# Swapping residues on a nanobody against CysO

The target is the sulfur carrier protein CysO from Pirellulaceae.

Target sequence: MNVIIPTSLRQHTGGLGIVDVQGLCVDEALLSLVESHPALKPQLLDASGDILSHVNVFVNDTNARDMDAGATPLAESDEILLVPAIAGG

Starting nanobody, numbered sequentially rather than by an antibody scheme: QVQLVESGGGLVQAGGSLRLSCAASGSISRRDLVGWYRQAPGKQRELVAAIFGESPIGYADSVKGRFTISRDNAKNTVYLQMNSLKPGDTAVYYCNLEPLSASYLGDYWGQGTQVTVSS

Co-folded model of the target and the binder:
Amino acid sequence: MNVIIPTSLRQHTGGLGIVDVQGLCVDEALLSLVESHPALKPQLLDASGDILSHVNVFVNDTNARDMDAGATPLAESDEILLVPAIAGG
Amino acid sequence: QVQLVESGGGLVQAGGSLRLSCAASGSISRRDLVGWYRQAPGKQRELVAAIFGESPIGYADSVKGRFTISRDNAKNTVYLQMNSLKPGDTAVYYCNLEPLSASYLGDYWGQGTQVTVSS
């Protein structure tokens, strides 16, 4: 499935707006993504490999937080949208 | 093509309020990422608030608790309610719309609206 990269993160993908990934769930897809583009890892994941609390990951039209978060299942036709929130507390 | 027009800026005393509007020439999709940015003289443009679909997704620490982003789908307009304004909020405020779609990976900017907060 595809991950759509917002313009604010494209410096970490060499300018790519779309990256193809593999995975049966959100966590696996994000691991596939950061393996292909290591500069994204500190932007998306903490040291434990968990999604940063201020990063929003949407599966199609729904925030994964409103489903099963990182365990949210994915179909090959799904689109993953990275919507980084503004940093801060 | 989407055109964005910001309005609602002006001169206001510290502690005052303004509501900025970002009117789109076409429909704003649930999947559009809309952000308010600001740029003070001599500074880089910074993201102030963002909304995805109908849900706010974040605020800069400097405005959290004071600014509220919202949208009105019937008017194809996104708002920034700015309360308890400080001189440090003085900047040109820009609206940005990013479709986040495989069919269009770019974004759209408005021309900006000036906000000036006097002490």

All structures and binding outcomes here were computed by a model, and none was measured.

## Trial 1: R30Y, G58S, L100Q, L105N

The starting design was the first incumbent. Its R30, in CDR1, formed a salt bridge with target D61, and G58, in CDR2, grazed target A85 and I86. In CDR3, L100 packed against target I4 and P6, while L105 lay on target G17 and I18 and hydrogen-bonded through its backbone to target R10.

By the model, the variant was far less likely to bind, and it had no reliable pose. Losing a charge pair and making two leucines polar could each have hurt, but the four swaps could not be judged separately.

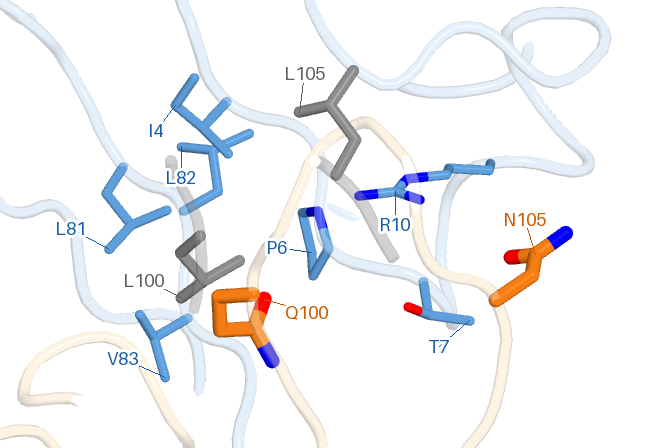
L100Q and L105N near target I4, P6 and R10, with old side chains in gray, new ones in orange and target residues in blue. The close-ups each come from a single predicted structure, whose polar contacts are dashed; the text counts only contacts that most of the models share.

## Trial 2: L33F, F52Y, Y59I, L100D

Binder L33, in CDR1, rested on target V83. In CDR2, F52 covered target F58, L81 and V83, and Y59 brushed target I86. Binder L100 sat on target I4 and P6.

The model rated binding far less likely and could not place the nanobody with confidence. Putting a charge and a hydroxyl against nonpolar surfaces was a plausible cause, though no swap was isolated.

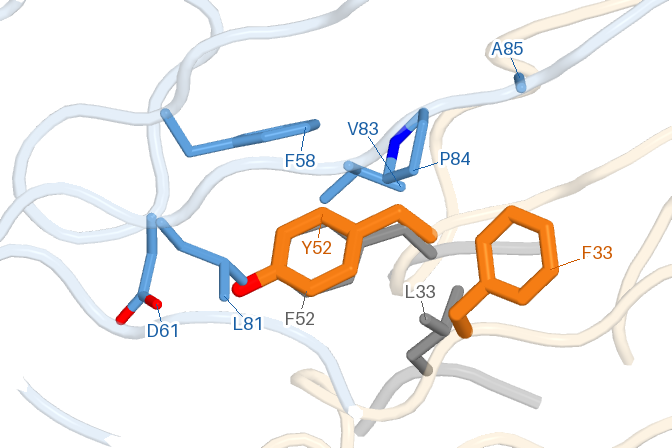
F52Y and L33F beside target F58, L81 and V83.

## Trial 3: L100N

This time only binder L100, the leucine on target I4 and P6, was replaced.

That was enough to make predicted binding far less likely, with no dependable pose. Asparagine is close to leucine in size, but its amide sheds water at a cost that isoleucine and proline cannot repay with hydrogen bonds. The position appeared to need a hydrophobic side chain, which may also help explain the first two trials.

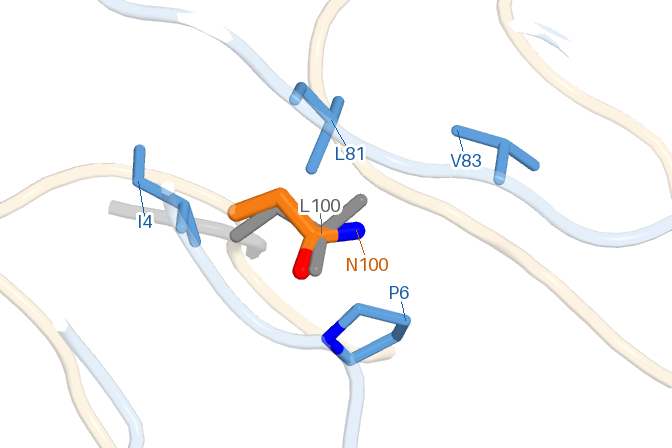
L100N with target I4, P6, L81 and V83.

## Trial 4: F52D, E98N

Binder F52 lay across target F58, L81 and V83. Binder E98, in CDR3, packed on target P6 and T7, hydrogen-bonded to the backbone and side chain of T7, and formed a salt bridge with target R10.

The pair left the nanobody far less likely to bind in the model, which found no convincing pose. One swap brought a charge to a hydrophobic patch and the other removed a charge from a polar site, so either could have been responsible.

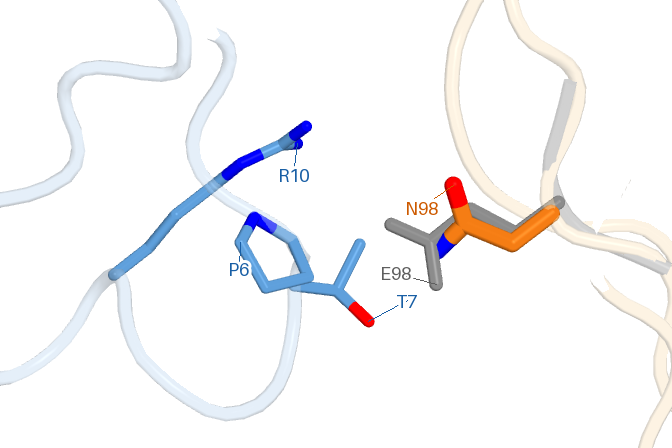
E98N, overlaid on the earlier design's pose, near target P6, T7 and R10.

## Trial 5: L105I

Binder L105, which packed on target G17 and I18 and made a backbone hydrogen bond to target R10, became its isomer isoleucine.

The model judged this variant less likely to bind. I105 only skimmed target R10, and binder L100 lost its contact with target I4. Isoleucine branches closer to the backbone, which may have shifted CDR3 and loosened its fit.

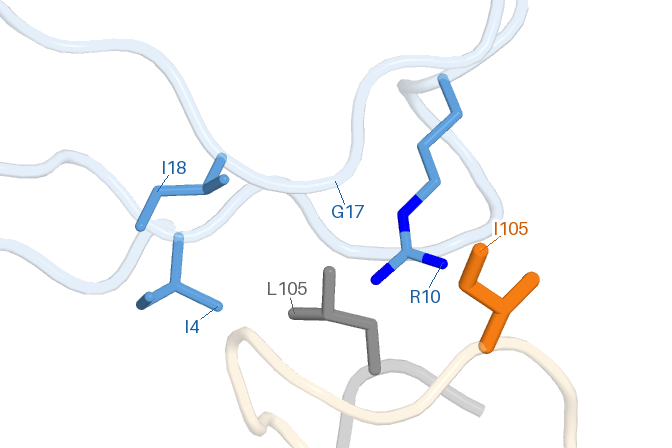
L105I among target I4, R10, G17 and I18.

## Trial 6: L33Y, I57M

Binder L33 in CDR1 and I57 in CDR2 both packed against target V83.

Together, the swaps made the design more likely to bind, by the model, and it became the incumbent. Y33 kept the V83 contact and added a hydrogen bond to the backbone of target P84. M57 touched target V83 and A85 and formed a backbone-to-backbone hydrogen bond with target I86. The longer side chains seemed to preserve hydrophobic packing while allowing polar contacts with the target's C-terminal stretch, although their separate shares were unknown.

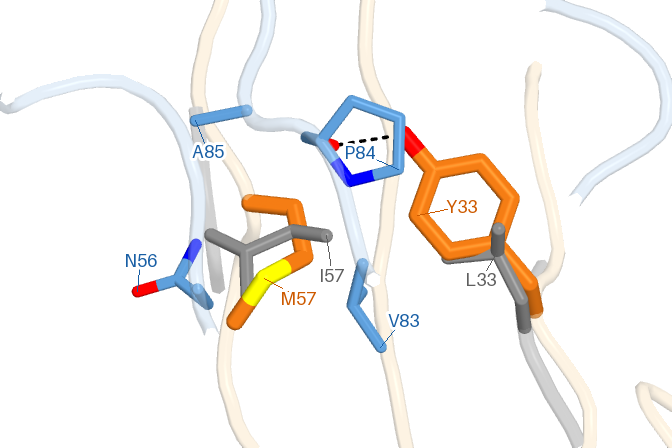
I57M and L33Y around target V83, P84 and A85.

## Trial 7: G58S

In the new incumbent, binder G58 barely reached target I86. Serine gave it a small polar side chain.

Binding became far less likely, according to the model, even though S58 packed on target A85 and I86. The added contacts did not explain the drop. Glycine may have permitted a backbone shape or close approach that a side chain disturbed.

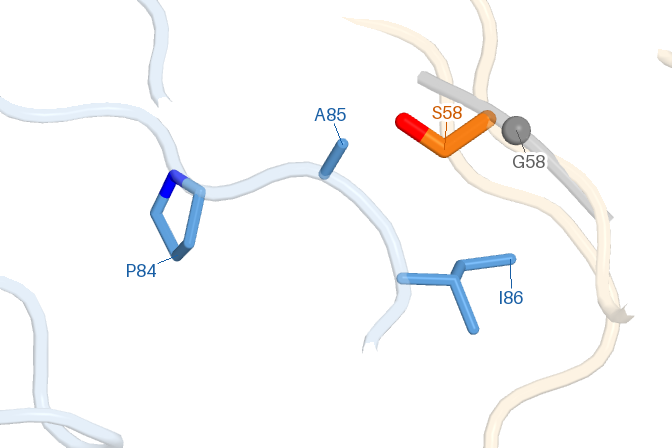
G58S next to target P84, A85 and I86.

## Trial 8: G58A

The same binder glycine, at the edge of target I86, received just a methyl group.

This variant too was far less likely to bind in the model. A58 packed on target I86, while binder L100 lost target I4. Since polar and nonpolar replacements both fared badly, the likelier problem was having any side chain here.

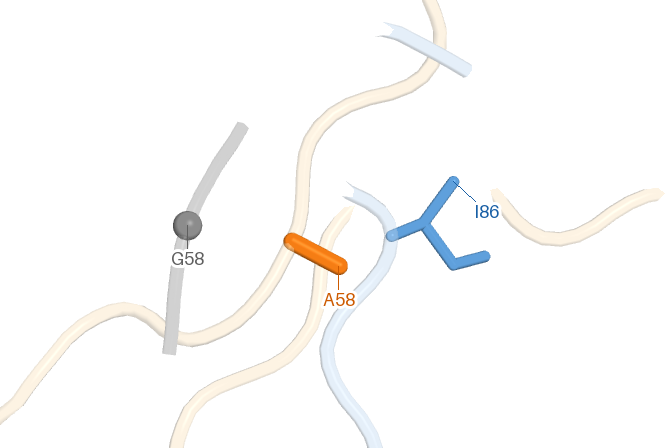
G58A beside target I86.

## Trial 9: F52I, E98R

Binder F52 now packed on target F58 and V83. Binder E98 still touched target P6, hydrogen-bonded to T7 and paired with R10.

The predicted chance of binding fell sharply, and no trustworthy pose emerged. Arginine would have set a positive charge near target R10, and isoleucine lacked the broad face of a phenyl ring. The trial could not distinguish these explanations.

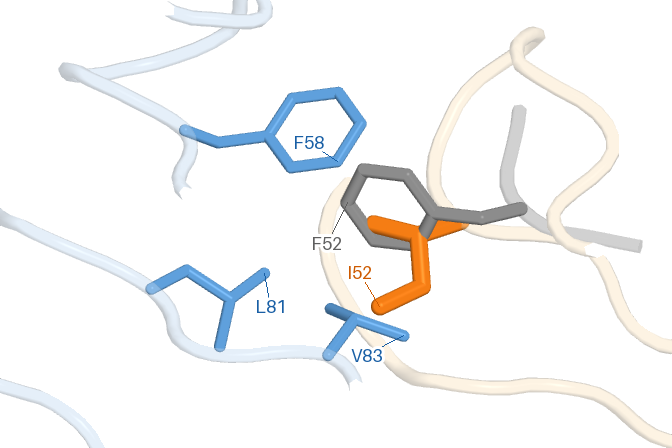
F52I facing target F58, L81 and V83.

## Trial 10: A102P

Binder A102, in CDR3, made only glancing contact with target I4, I18 and E79.

With proline there, the model found the design about as likely to bind, so the incumbent stayed. P102 packed on target I4 and E79. The loop apparently tolerated the rigid ring, but closer contact at this edge brought no clear benefit.

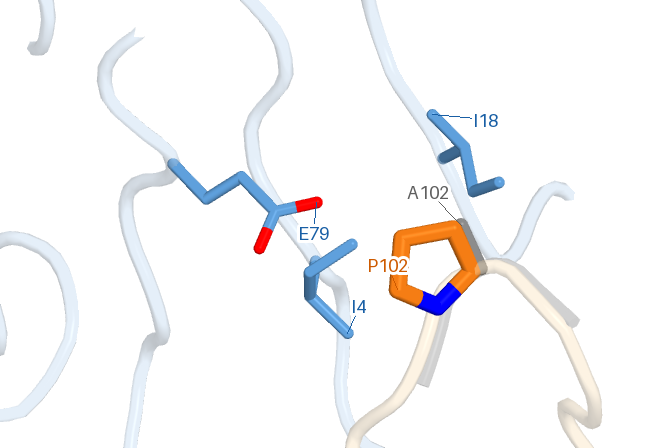
A102P near target I4, I18 and E79.

## Trial 11: Y33L, F52I, M57I, S101T

Binder Y33 and M57, which engaged target V83 through I86, returned to their starting identities. Also swapped were binder F52, on target F58 and V83, and S101, which grazed target I4.

The result was far less likely to bind, by the model, and lacked a confident pose. The starting design had held a pose with L33 and I57, so suspicion fell on F52I, S101T or both. F52 had the more substantial contacts to lose.

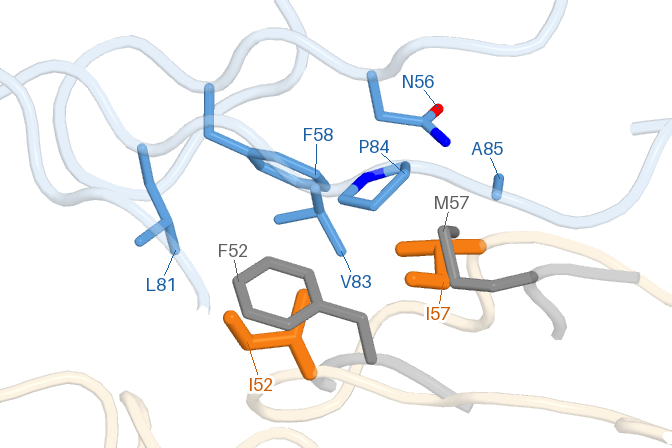
M57I and F52I with target F58, L81, V83 and A85.

## Trial 12: Y59F

Binder Y59 lightly touched target I86, and the swap removed its hydroxyl.

The modelled likelihood of binding was essentially unchanged, and the swap was not kept. F59 touched I86 just as lightly, while the binder's framework D61 gained a hydrogen bond to the backbone of target G89. The hydroxyl seemed dispensable.

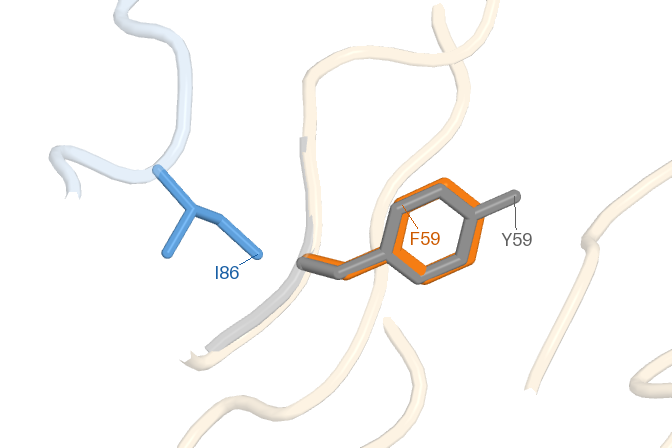
Y59F alongside target I86.

## Trial 13: E54D

Binder E54, in CDR2, had no persistent contact with the target.

Shortening it left the design neither more nor less likely to bind in the model, and the incumbent remained. D54 made no lasting contact either, so little change was expected from a swap that kept the charge.

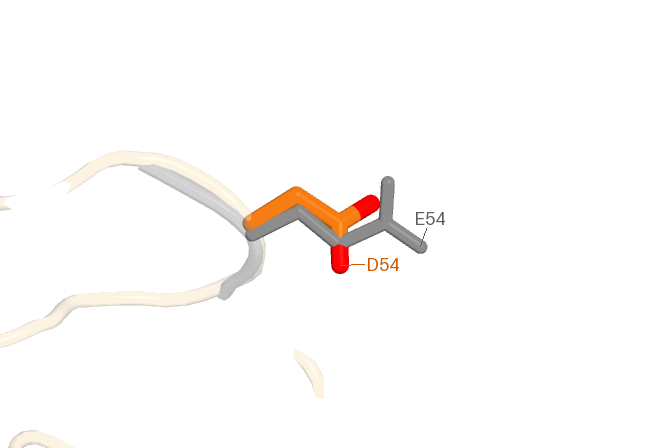
E54D, with no target residue close enough to be drawn.

## Trial 14: I28L, P56T, Y59F, E98D

Binder I28 and P56 had no steady target contacts, and Y59 brushed target I86. Binder E98 engaged target P6, T7 and R10.

The model considered this combination more likely to bind, and all four swaps entered the incumbent. D98 kept the packing and hydrogen bonds with target T7 but gave up P6 and the R10 salt bridge. L28 and T56 stayed clear of the target, and F59 grazed target I86 and G89. Elsewhere, binder Y33 gained packing on target P84 and binder D107 on target T7, while L100 lost target I4.

The salt bridge thus appeared optional. A shorter acid may have let CDR3 settle around T7, but the other swaps could also have contributed by reshaping their loops.

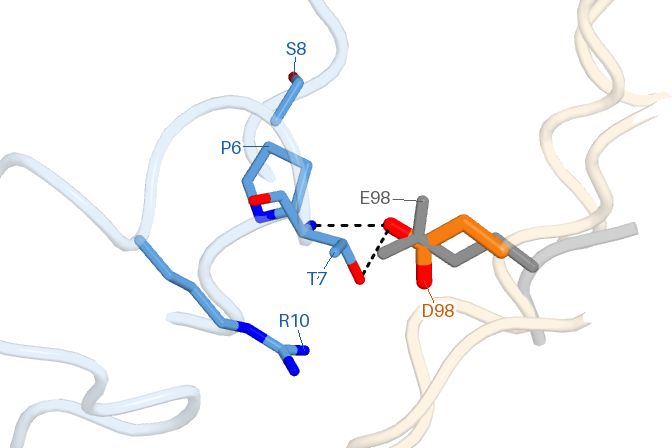
E98D near target P6, T7, S8 and R10.

## Trial 15: Y33L, F59Y, D98E, A102P

Three swaps restored starting residues. Binder Y33 had packed on target V83 and P84 and hydrogen-bonded to the P84 backbone, F59 had grazed target I86 and G89, and D98 had held target T7. The fourth replaced A102, at the fringe of target I4, I18 and E79.

By the model, the variant was less likely to bind. L33 barely met V83, and Y59 only brushed I86. E98 held T7 without recovering the salt bridge, and P102 packed on I4 and E79. Binder M57, D61 and L100 gained packing on target V83, G88 and I4, respectively, while binder D107 lost T7. Swaps at 59 and 102 had been neutral alone, which pointed tentatively to positions 33 and 98.

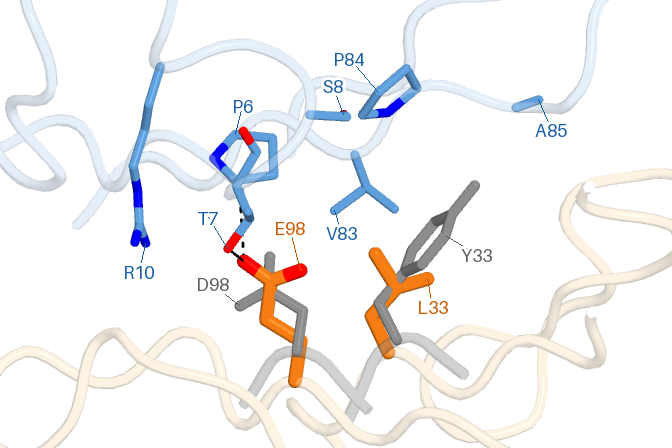
D98E and Y33L with target T7, R10, V83 and P84.

## Trial 16: Y33P, F52V, D98E, A102Y

Binder Y33 sat on target V83 and P84, F52 on target F58 and V83, and D98 on target T7. Binder A102 skimmed target I4, I18 and E79.

These swaps made binding far less likely in the model, with no reliable pose. Removing both aromatic rings from around target V83 was a plausible cause, though the bulky Y102 or the longer E98 could have added to the loss.

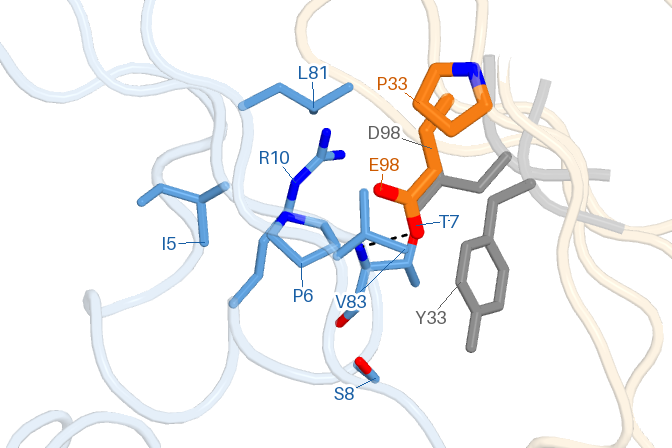
D98E and Y33P with target P6, T7, R10 and V83.

## Trial 17: L100V

In this incumbent, binder L100 packed on target P6 and L81. Valine kept the position hydrophobic but shortened it.

The model found the variant less likely to bind. V100 touched target I4 and L81 but not P6, and binder L105 came away from target G17 and I18. Valine retained a pose where asparagine had not, suggesting that nonpolar character mattered most and that leucine's reach helped seat the loop.

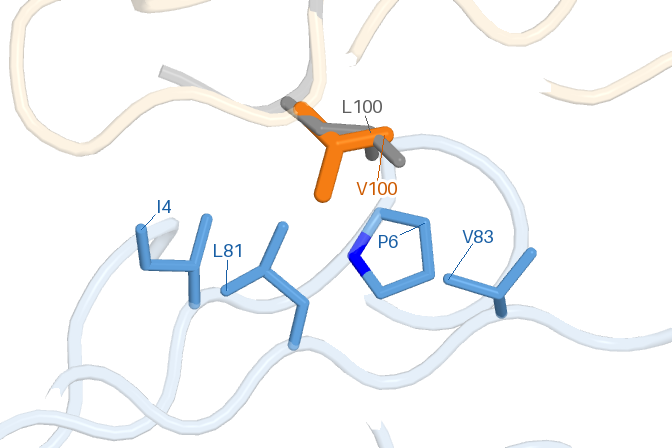
L100V among target I4, P6, L81 and V83.

## Trial 18: P99S

Binder P99 lay between D98 and L100 in CDR3 and had no sustained target contact.

Serine made the design more likely to bind, by the model, and this variant became the incumbent. S99 had no steady contact either. However, binder R30 gained packing on target D61, A50 on target I86 and M57 on target V83, while L105 lost its backbone hydrogen bond to target R10. The effect was presumably indirect, with a less constrained CDR3 letting the nanobody sit more comfortably.

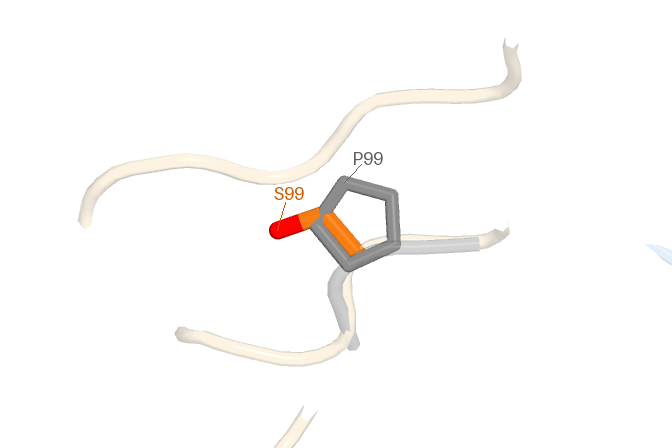
P99S, which has no target residue near enough to be drawn.

## Trial 19: R30H, R31Y, M57W, D107L

Binder R30 formed a salt bridge with target D61, and R31 paired with target D61 and E79 while packing on L81. Binder M57 lay on target V83 and A85 and made a backbone hydrogen bond to I86, and D107 touched target T7.

The model rated this variant far less likely to bind and gave it no confident pose. Losing both arginines opposite the target's acids could have been costly, as could crowding by tryptophan, but no single swap could be blamed.

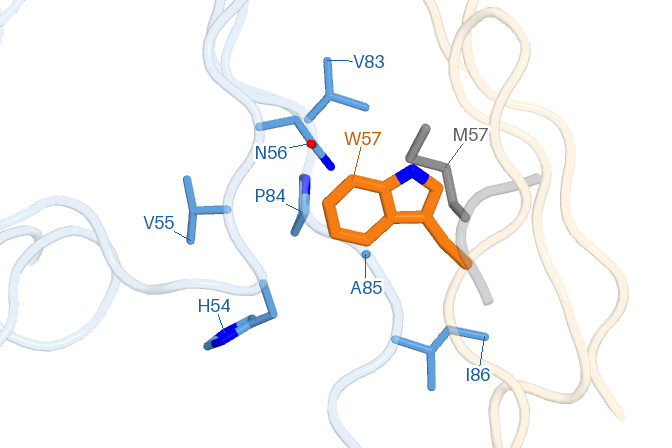
M57W, overlaid on the earlier design's pose, near target N56, V83, A85 and I86.

## What CysO asked of a binder

The best design came from trial 18 and carried I28L, L33Y, P56T, I57M, Y59F, E98D and P99S. By the model, it was far more likely to bind than the start, and its interface was predicted with confidence.

Final sequence: QVQLVESGGGLVQAGGSLRLSCAASGSLSRRDYVGWYRQAPGKQRELVAAIFGESTMGFADSVKGRFTISRDNAKNTVYLQMNSLKPGDTAVYYCNLDSLSASYLGDYWGQGTQVTVSS

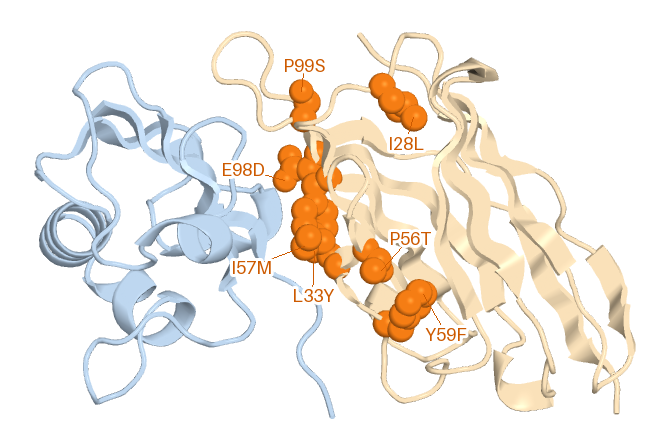
The whole final complex, with the target in pale blue, the binder in pale orange and side chains that differ from the start as orange spheres.

The predictions favored hydrophobic cover around target V83, supplied by binder Y33, F52 and M57, together with hydrogen bonds to the backbone of target P84 and I86. Binder L47 and A50 added packing on I86. Every variant that replaced F52 fared badly, although each carried other swaps.

In CDR3, the predictions favored leucine at 100 against target I4 and P6, leucine at 105 against target G17 and I18, and serine over proline at 99. The better designs had an acid at 98 hydrogen-bonding to target T7, with no need for a salt bridge to R10. Binder R30 and R31 complemented target D61 and E79, though neither was tested alone.

The predictions argued against a polar residue at binder position 100, early-branching replacements for L100 or L105, and even a small side chain in place of binder G58. The conservative swaps at 54 and 59, and proline at 102, made little difference on their own.